Substitutions in a helical minibinder against an Enterobacterales bacteriophage protein

The site on this bacteriophage protein from Enterobacterales is a largely helical surface where aliphatic side chains lie among charged and polar ones. A binder faces the problem of covering nonpolar surface while leaving the neighboring polar groups either a partner or access to water.

Target sequence: MAVEHTCFLELAKHSLTLNGEMWTRNAISRAYYGMYHSALRITNNLVPSFTEDGEKLKGGVHMRVYTVFCSGEAAAVNNVDVNTVKKIGVKLKMTHAQRINSDYKLERKVNRITAISAIQDAEEVDTIVNQLLKVGDDSLTA

Starting design, a minibinder of 71 residues: DEEELEEEFEEFADELVDVIIANDGRLSREQLDDYRERFEEYRERFGYNFSSETIEEFERVLEYQERLLAQ

Co-folded model of the target and the binder:
């Protein structure tokens, strides 16, 4: 394994210890990717191409992912709670928008409180996904 | 003036970020209670009908810290 998804969160936190708005923007961007790769485990690390009804999903990789989380249909892949998946979808969509602002909107001011909030959201998503998949606690089938 | 108050609050938000980082991502109960009290003072100064992205983010950060302490 070259890197784990938690490495993005570590990079985000480290970036926020440095002074300058570009480090704040980098923290948001890396927090998003930590969240994204953590959430993608719900779909077995596969980006969906179609809805459960067979319709082609619109948009690029990130939009397709948060779309199936927000609808809750991603929950079916590993038979996890639909409402929790929808809540993850909301965080994915909002944090993706923050990443777009941070990476591309050079004229907008980006505050450090937004970066710490994005890191916290990513940590919360990671915790939730670990709980949904019972990683680390699933030693025997009960 | 409102612009000065918003700038003062942004500096306060930066302080919160610095403390969270220094504490390895977690506030103590004492720190969280202090920040909630100080945040409430800012909400009174802004007016309870006023909101901004920074105010909303600040509140969400404190709510997350509360959840961490509850674990």
């Amino acid at each position: 394994m070259a890197v784990e998804h938690t490495c993005f969160l570590e990079l985000a936190k480290h970036s926020l210890t440095l002074n300058g708005e570009m480090w704040t923007r980098n923290a948001i961007s890396r927090a998003y990717y930590g969240m994204y790769h953590s959430a993608l485990r719900i779909t077995n690390n596969l980006v969906p191409s179609f809805t459960e009804d067979g319709e082609k999903l619109k948009g690029g990789v990130h939009m397709r992912v948060y779309t199936v989380f927000c609808s809750g249909e991603a929950a079916a892949v590993n038979n996890v709670d639909v409402n929790t998946v929808k809540k993850i979808g909301v965080k994915l969509k909002m944090t993706h928008a923050q990443r777009i602002n941070s990476d591309y909107k050079l004229e907008r001011k980006v505050n450090r409180i937004t970066a710490i909030s994005a890191i916290q959201d990513a940590e919360e998503v990671d915790t939730i996904v670990n709980q949904l998949l019972k990683v680390g606690d699933d030693s025997l089938t009960a | 003036d409102e612009e000065e108050l918003e700038e003062e609050f942004e500096e306060f938000a930066d302080e919160l970020v610095d403390v969270i980082i220094a504490n390895d991502g977690r506030l103590s109960r004492e720190q969280l209670d202090d920040y909630r009290e100080r945040f409430e003072e800012y909400r009174e100064r802004f007016g309870y009908n006023f909101s901004s992205e920074t105010i909303e983010e600040f509140e969400r950060v404190l709510e997350y810290q509360e959840r961490l302490l509850a674990q």

All structures here are computed, and every statement about binding rests on an assessment of a predicted interface, with no experimental measurement. The binder meets the target with helices 1 and 3. Each mutant is made from and compared with the reference, meaning the best design so far, which is initially the starting design.

1. Y64I, in helix 3, is predicted to bind more weakly. Binder Tyr64 lies against target Gln120 and Glu124 and hydrogen-bonds to Glu123. Isoleucine keeps only the Gln120 contact, and binder Val61 loses its own contact with that residue. The shorter side chain appears unable to span this stretch of target helix.

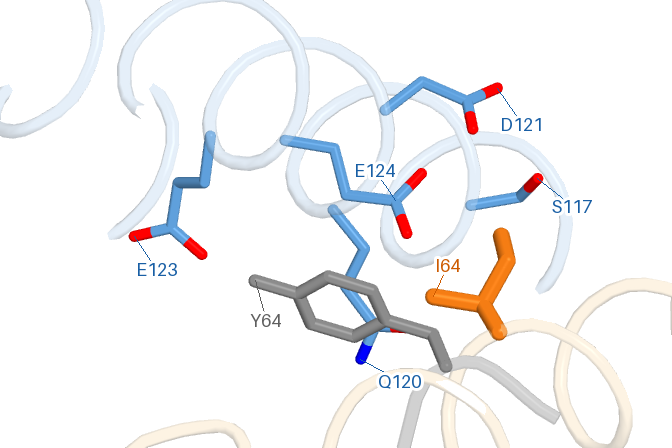
Y64I, with the old side chain in gray, the new one in orange, and target Ser117, Gln120, Asp121, Glu123 and Glu124 in blue. The close-ups each come from a single predicted structure, whose polar contacts are dashed; the discussion ignores those that don't recur across predictions.

2. I21F, in helix 1, is disfavored by the calculation. Binder Ile21 rests on target Leu16, whereas phenylalanine meets target Lys13 and Thr17 instead. Trading an aliphatic partner for more polar ones may account for the loss.

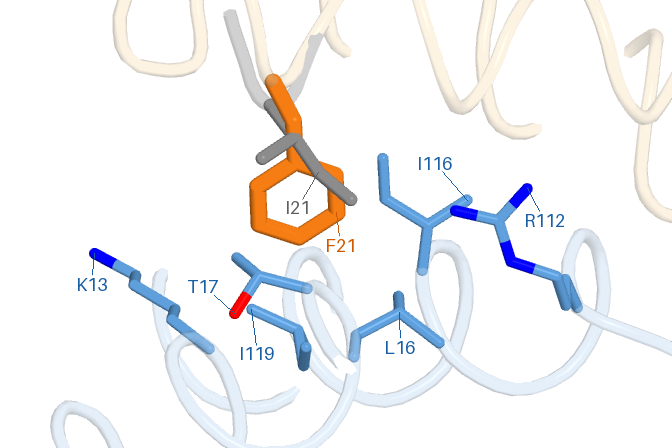
I21F with nearby target residues, including Lys13, Leu16 and Thr17.

3. E57S, in helix 3, is predicted to bind more tightly. Binder Glu57 hydrogen-bonds to target Gln98 and Ser117; serine bonds to target Thr114 instead and stays against Ile113. Binder Leu16 and Phe58 now also reach target Ile113, suggesting that the smaller residue lets the helices settle around it. The gain comes despite losing the salt bridge from binder Arg60 to target Asp121 and the hydrogen bond from binder Tyr64 to target Glu123. This mutant becomes the reference.

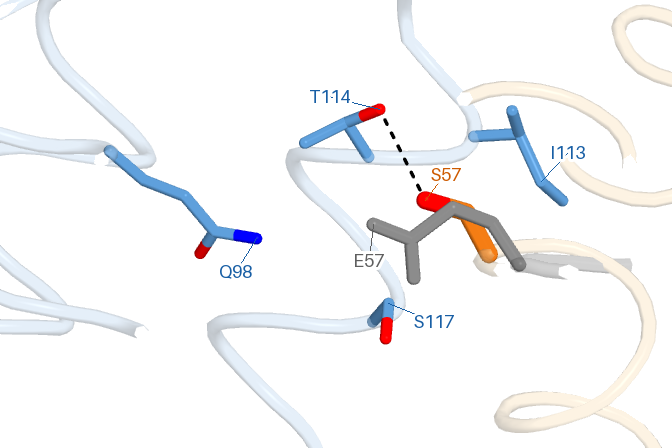
E57S with target Gln98, Ile113, Thr114 and Ser117.

4. D18K, in helix 1, is predicted to be harmful. Binder Asp18 forms a salt bridge with target Arg112, while lysine finds no lasting partner. The likely cost is the broken ion pair, perhaps compounded by placing a positive charge near the arginine.

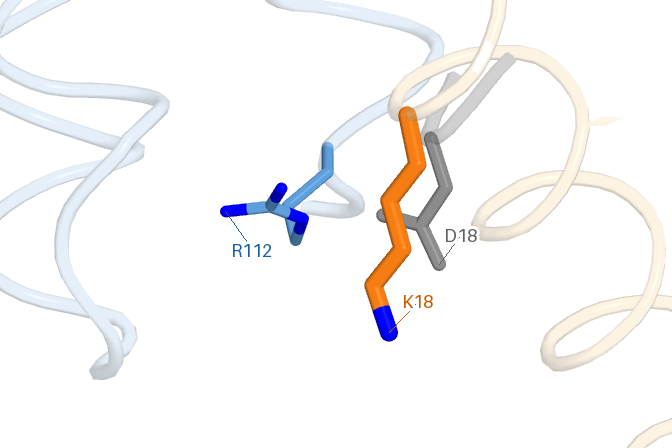
D18K beside target Arg112.

5. F58V, in helix 3, makes the design less likely to bind, by the model. Both residues contact target Ile113, and binder Tyr64 even regains its hydrogen bond to target Glu123. The contacts therefore do not explain the result, although valine may cover the isoleucine less fully than the ring does.

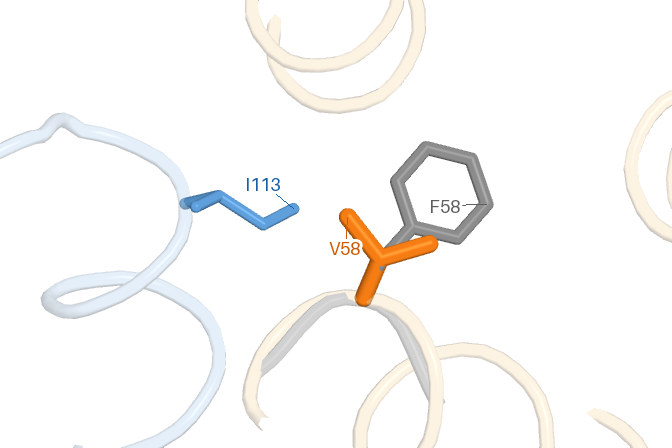
F58V beside target Ile113.

6. T54S, F58R and Q65K, all in helix 3, are together predicted to be severely damaging. In the reference, binder Thr54 and Gln65 hydrogen-bond to target Asn111 and Gln120, respectively, and binder Phe58 adjoins target Ile113. The mutant cannot be placed reliably on the target, so its contacts are unknown. A charge beside the isoleucine is a plausible liability, but no single substitution can be blamed.

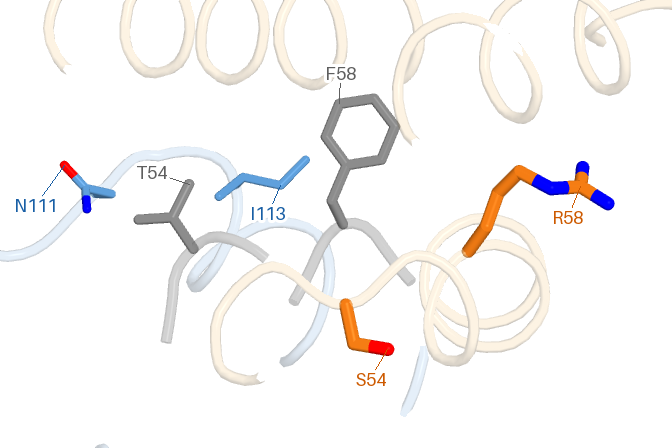
T54S and F58R near target Asn111 and Ile113, with the mutant superimposed on the pose of the reference.

7. E10G in helix 1, with E53D and V61L in helix 3, is strongly disfavored by the calculation. Glycine removes the salt bridge from binder Glu10 to target Lys109, while either acid at position 53 only grazes target Thr114. Binder Val61 nestles among target Ile113, Ile116, Ser117 and Gln120, but leucine merely skims the last three. Binder Val17 also leaves target Ile113. New contacts from binder Phe9 to target Ile113 and binder Arg60 to target Asp121 do not compensate. Poor leucine fit, the lost ion pair and glycine's tendency to loosen helices could all contribute.

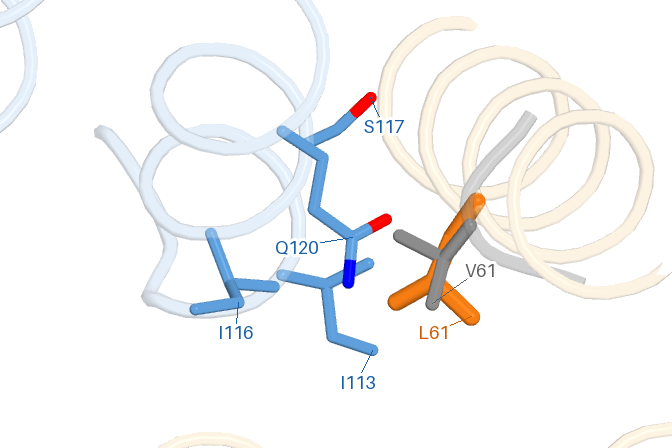
V61L among target Ile113, Ile116, Ser117 and Gln120.

8. L16Q, in helix 1, is predicted to weaken binding. Binder Leu16 sits against target Ile113, which glutamine hardly reaches, although binder Asp14 gains packing against target Arg112. A polar amide is probably a poorer cover for the isoleucine than a hydrocarbon side chain.

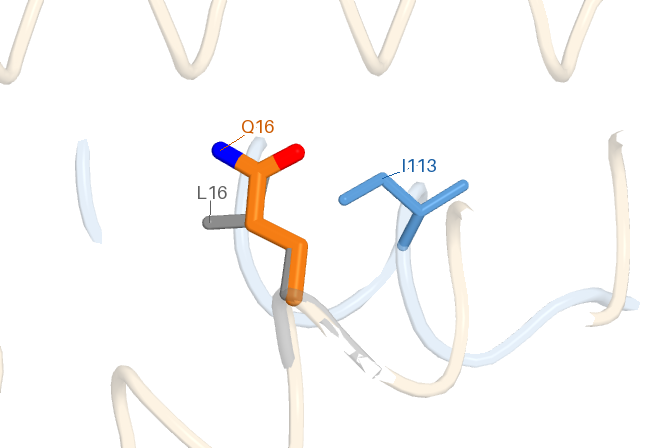
Binder substitution L16Q beside target Ile113.

9. D14N and I20L, both in helix 1, are predicted to be advantageous. The salt bridge from binder Asp14 to target Arg112 gives way to a marginal asparagine contact, and binder Leu20 touches target Ile116 more lightly than isoleucine does. Since both contacts diminish, they offer no explanation for the gain. Both substitutions pass into the new reference, their separate effects unknown.

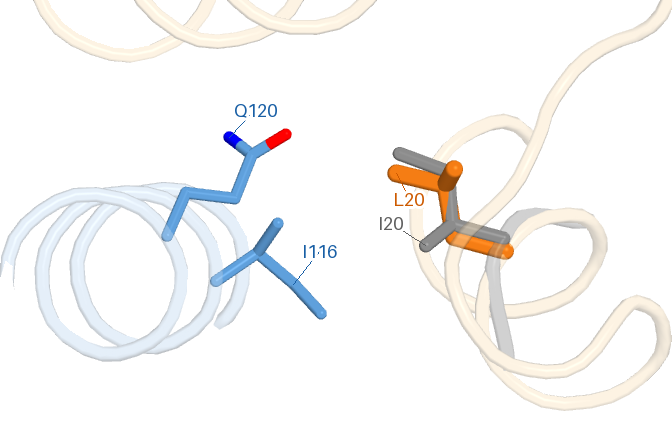
I20L with target Ile116 and Gln120.

10. D18S, in helix 1, is predicted to bind more weakly. The salt bridge to target Arg112 is replaced by a glancing serine contact. As with D18K, the result suggests that this position needs a real polar interaction with the arginine.

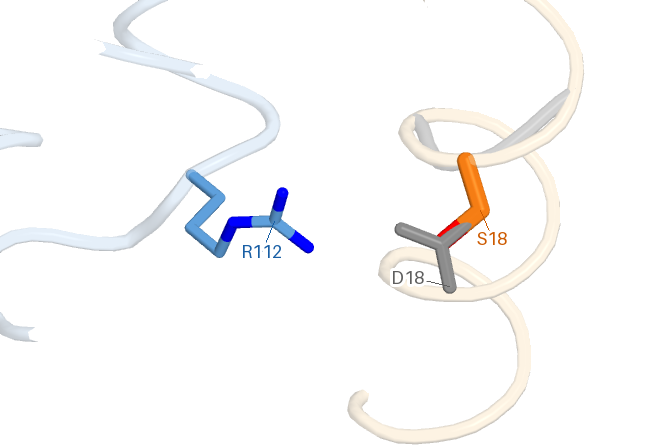
D18S beside target Arg112.

11. S57T, F58Y and R60L, in helix 3, are jointly disfavored by the calculation. Threonine stays against target Ile113 but loses serine's packing and hydrogen bond with Thr114, and tyrosine only brushes target Ile113. Leucine gives up arginine's contact with target Met94 and hydrogen bond to Ser117 for a faint touch on Gln120. Binder Ala13 also loses target Ile113. These losses seem to outweigh the gains: binder Asn14 bonds to target Arg112, binder Leu20 settles on target Ile116, and binder Arg67 is no longer near the like charge of target Lys91.

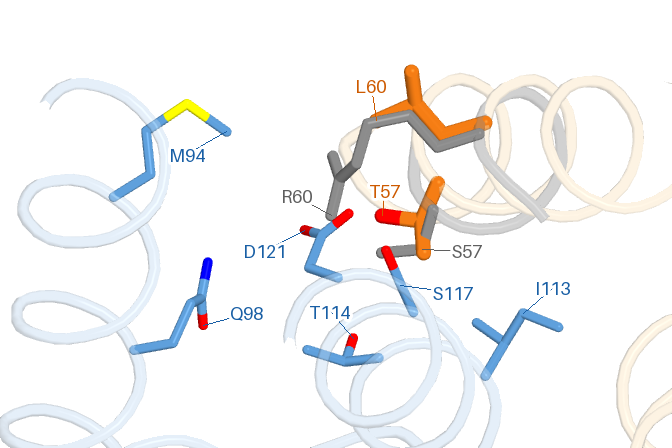
S57T and R60L with target residues including Met94, Ile113, Thr114 and Ser117.

12. E53M, in helix 3, is predicted to be tolerated, with essentially no change. Methionine lies against target Thr114, which glutamate scarcely meets. The fuller contact brings no evident benefit alone, and the reference keeps Glu53.

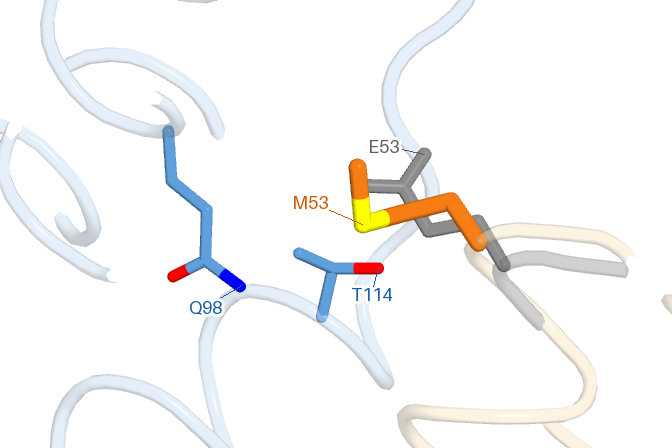
E53M with target Gln98 and Thr114.

13. V17A in helix 1, R36K in helix 2 and E53M in helix 3 are together predicted to be helpful. Alanine retains valine's contacts with target Arg112 and Ile113 but not Ile116, and position 36 has no stable target contact before or after. Methionine now extends across target Gln98, Asn101 and Thr114. Binder Glu10 exchanges its salt bridge with target Lys109 for hydrogen bonds to Asn111, including a backbone bond, while binder Thr54 loses its bond to that asparagine. Binder Asn14 bonds to the backbone of target Arg112. Because E53M alone is neutral, the gain apparently needs at least one other substitution; perhaps the smaller alanine lets helix 1 reseat. All three enter the reference.

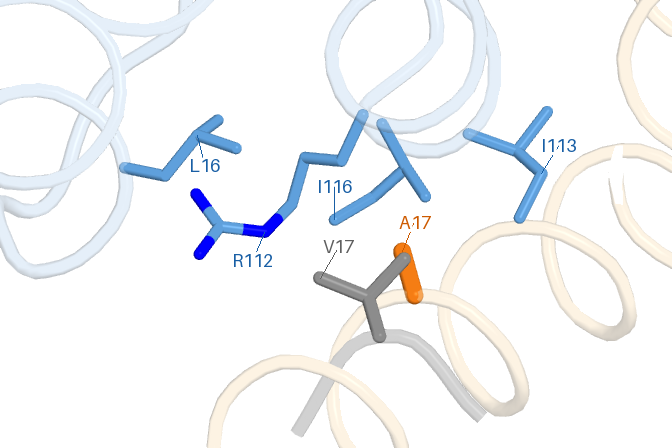
V17A with target Leu16, Arg112, Ile113 and Ile116.

14. D18S in helix 1, with R43M in helix 2, is predicted to be harmless but no improvement. Neither residue at position 43 engages the target steadily. Serine again forfeits the salt bridge to target Arg112, but here hydrogen-bonds to it, which may explain the contrast with mutant 10. Binder Asn14 trades its packing on that arginine and its bond to the backbone for a side-chain hydrogen bond. The reference is unchanged.

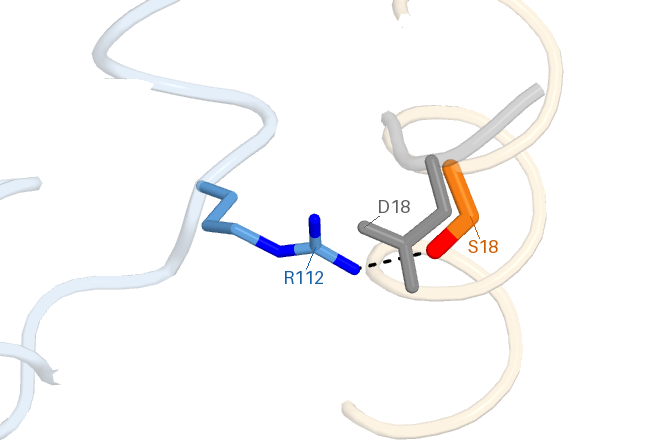
D18S with target Arg112.

15. I21V in helix 1, with T54Y and S57M in helix 3, is predicted to bind far more weakly. Valine keeps target Leu16 and adds Thr17, while tyrosine, like threonine, lies against target Asn111. Methionine meets target Thr114 and Ser117 but lacks serine's hydrogen bond to Thr114 and contact with Ile113. Binder Glu10 loses a hydrogen bond to target Asn111, and binder Asn14 loses its packing and backbone bond with target Arg112. Added bulk may push this region apart, even though binder Tyr64 and Gln65 gain bonds to target Glu123 and Gln120, respectively.

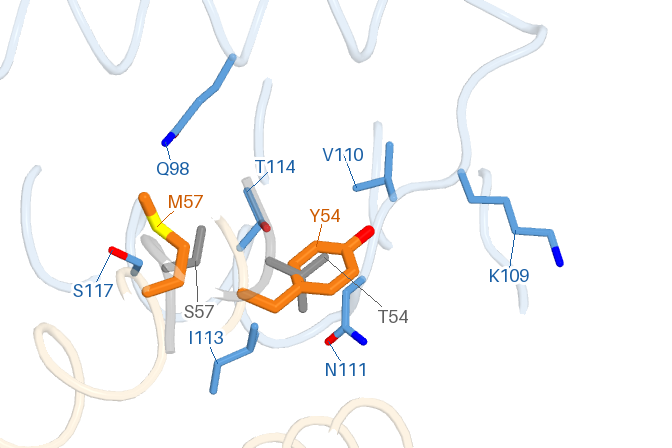
S57M and T54Y with target residues including Asn111, Ile113, Thr114 and Ser117.

16. S28T and S51K in loops, with E40R in helix 2, are predicted to be tolerated, leaving binding about the same. None of these positions has a persistent target contact in either design, which probably explains why the added positive charge matters little. They are not carried forward.

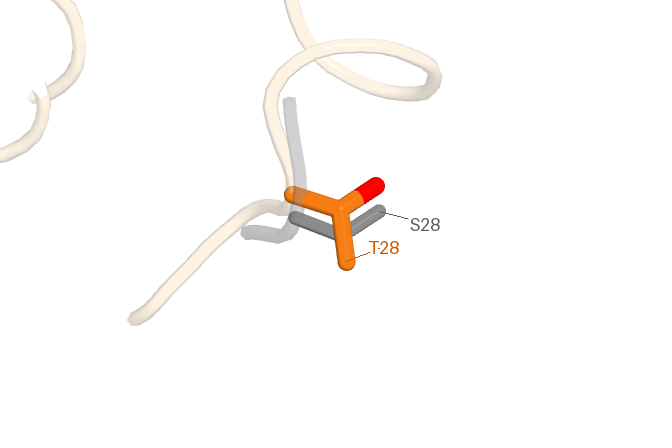
S28T, with no target residue near enough to be drawn.

17. Y42F in helix 2 and F50R in a loop leave the design about as likely to bind, by the model. Neither the old nor the new side chains engage the target consistently, and the reference stands.

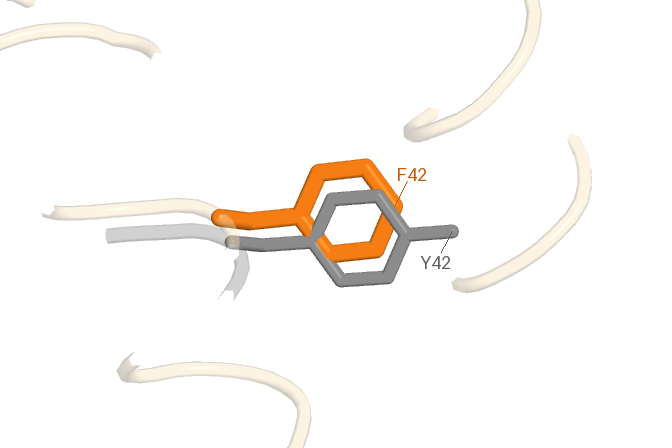
Y42F, with no target residue within drawing range.

18. A13W and A17I in helix 1, with F58Y in helix 3, are predicted to be very harmful. In the reference both alanines lie against target Ile113, binder Ala17 also meets target Arg112, and binder Phe58 lightly touches the isoleucine. No dependable binding arrangement emerges for the mutant. Crowding around target Ile113 is a reasonable inference, though the substitutions are not separated.

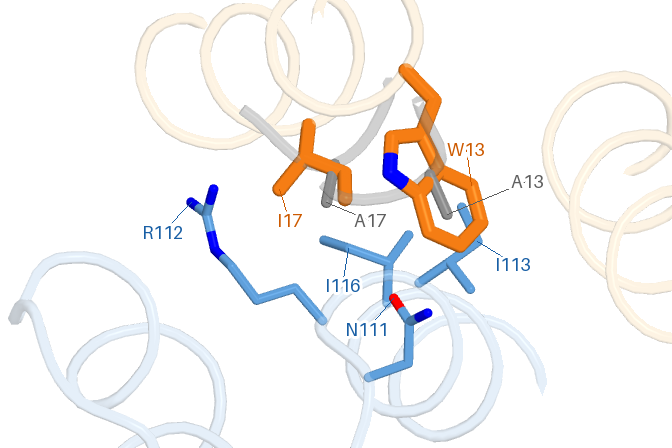
A17I and A13W with target Asn111, Arg112, Ile113 and Ile116.

The best design overall is mutant 13, which carries D14N, V17A, I20L, R36K, E53M and E57S. It is predicted to bind far more tightly than the starting design, and its interface is modelled with confidence.

Final sequence: DEEELEEEFEEFANELADVLIANDGRLSREQLDDYKERFEEYRERFGYNFSSMTIESFERVLEYQERLLAQ

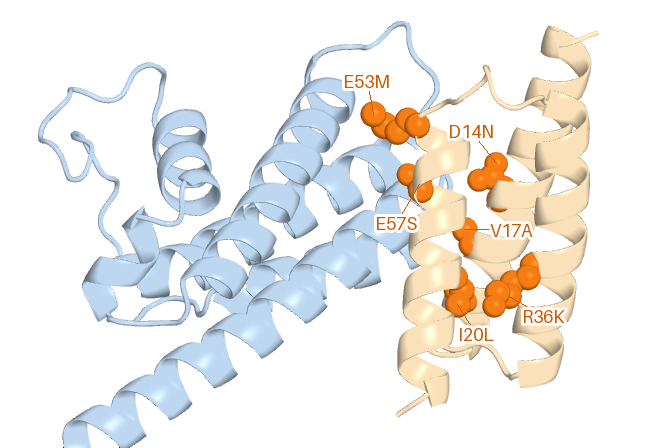
The final complex, with the target in pale blue, the binder in pale orange and side chains that differ from the start as orange spheres.

The predictions favor a binder that encloses target Ile113 closely, using small residues at positions 13, 17 and 57 alongside nonpolar Leu16, Phe58 and Val61. Serine suits position 57, where it also hydrogen-bonds to target Thr114. Farther out, binder Leu20 and Ile21 provide aliphatic partners for target Ile116 and Leu16, and the ring of binder Tyr64 spans target Gln120 and Glu124. Binder Met53 covers target Gln98, Asn101 and Thr114, though it shows no benefit alone.

Around this core, the favored design offers polar partners: binder Glu10 for target Asn111, binder Asn14 and Asp18 for target Arg112, binder Arg60 for target Ser117, and binder Arg67 for target Glu124. Single substitutions argue against glutamine at 16, lysine at 18, phenylalanine at 21 and smaller branched residues at 58 or 64; serine at 18 is tolerated only in the mutant where it bonds to the arginine. Combined substitutions suggest, less certainly, avoiding glycine at 10, a charge at 58 and added bulk at 13, 17, 54, 57 or 61. Mutants confined to helix 2 and the loops make little predicted difference.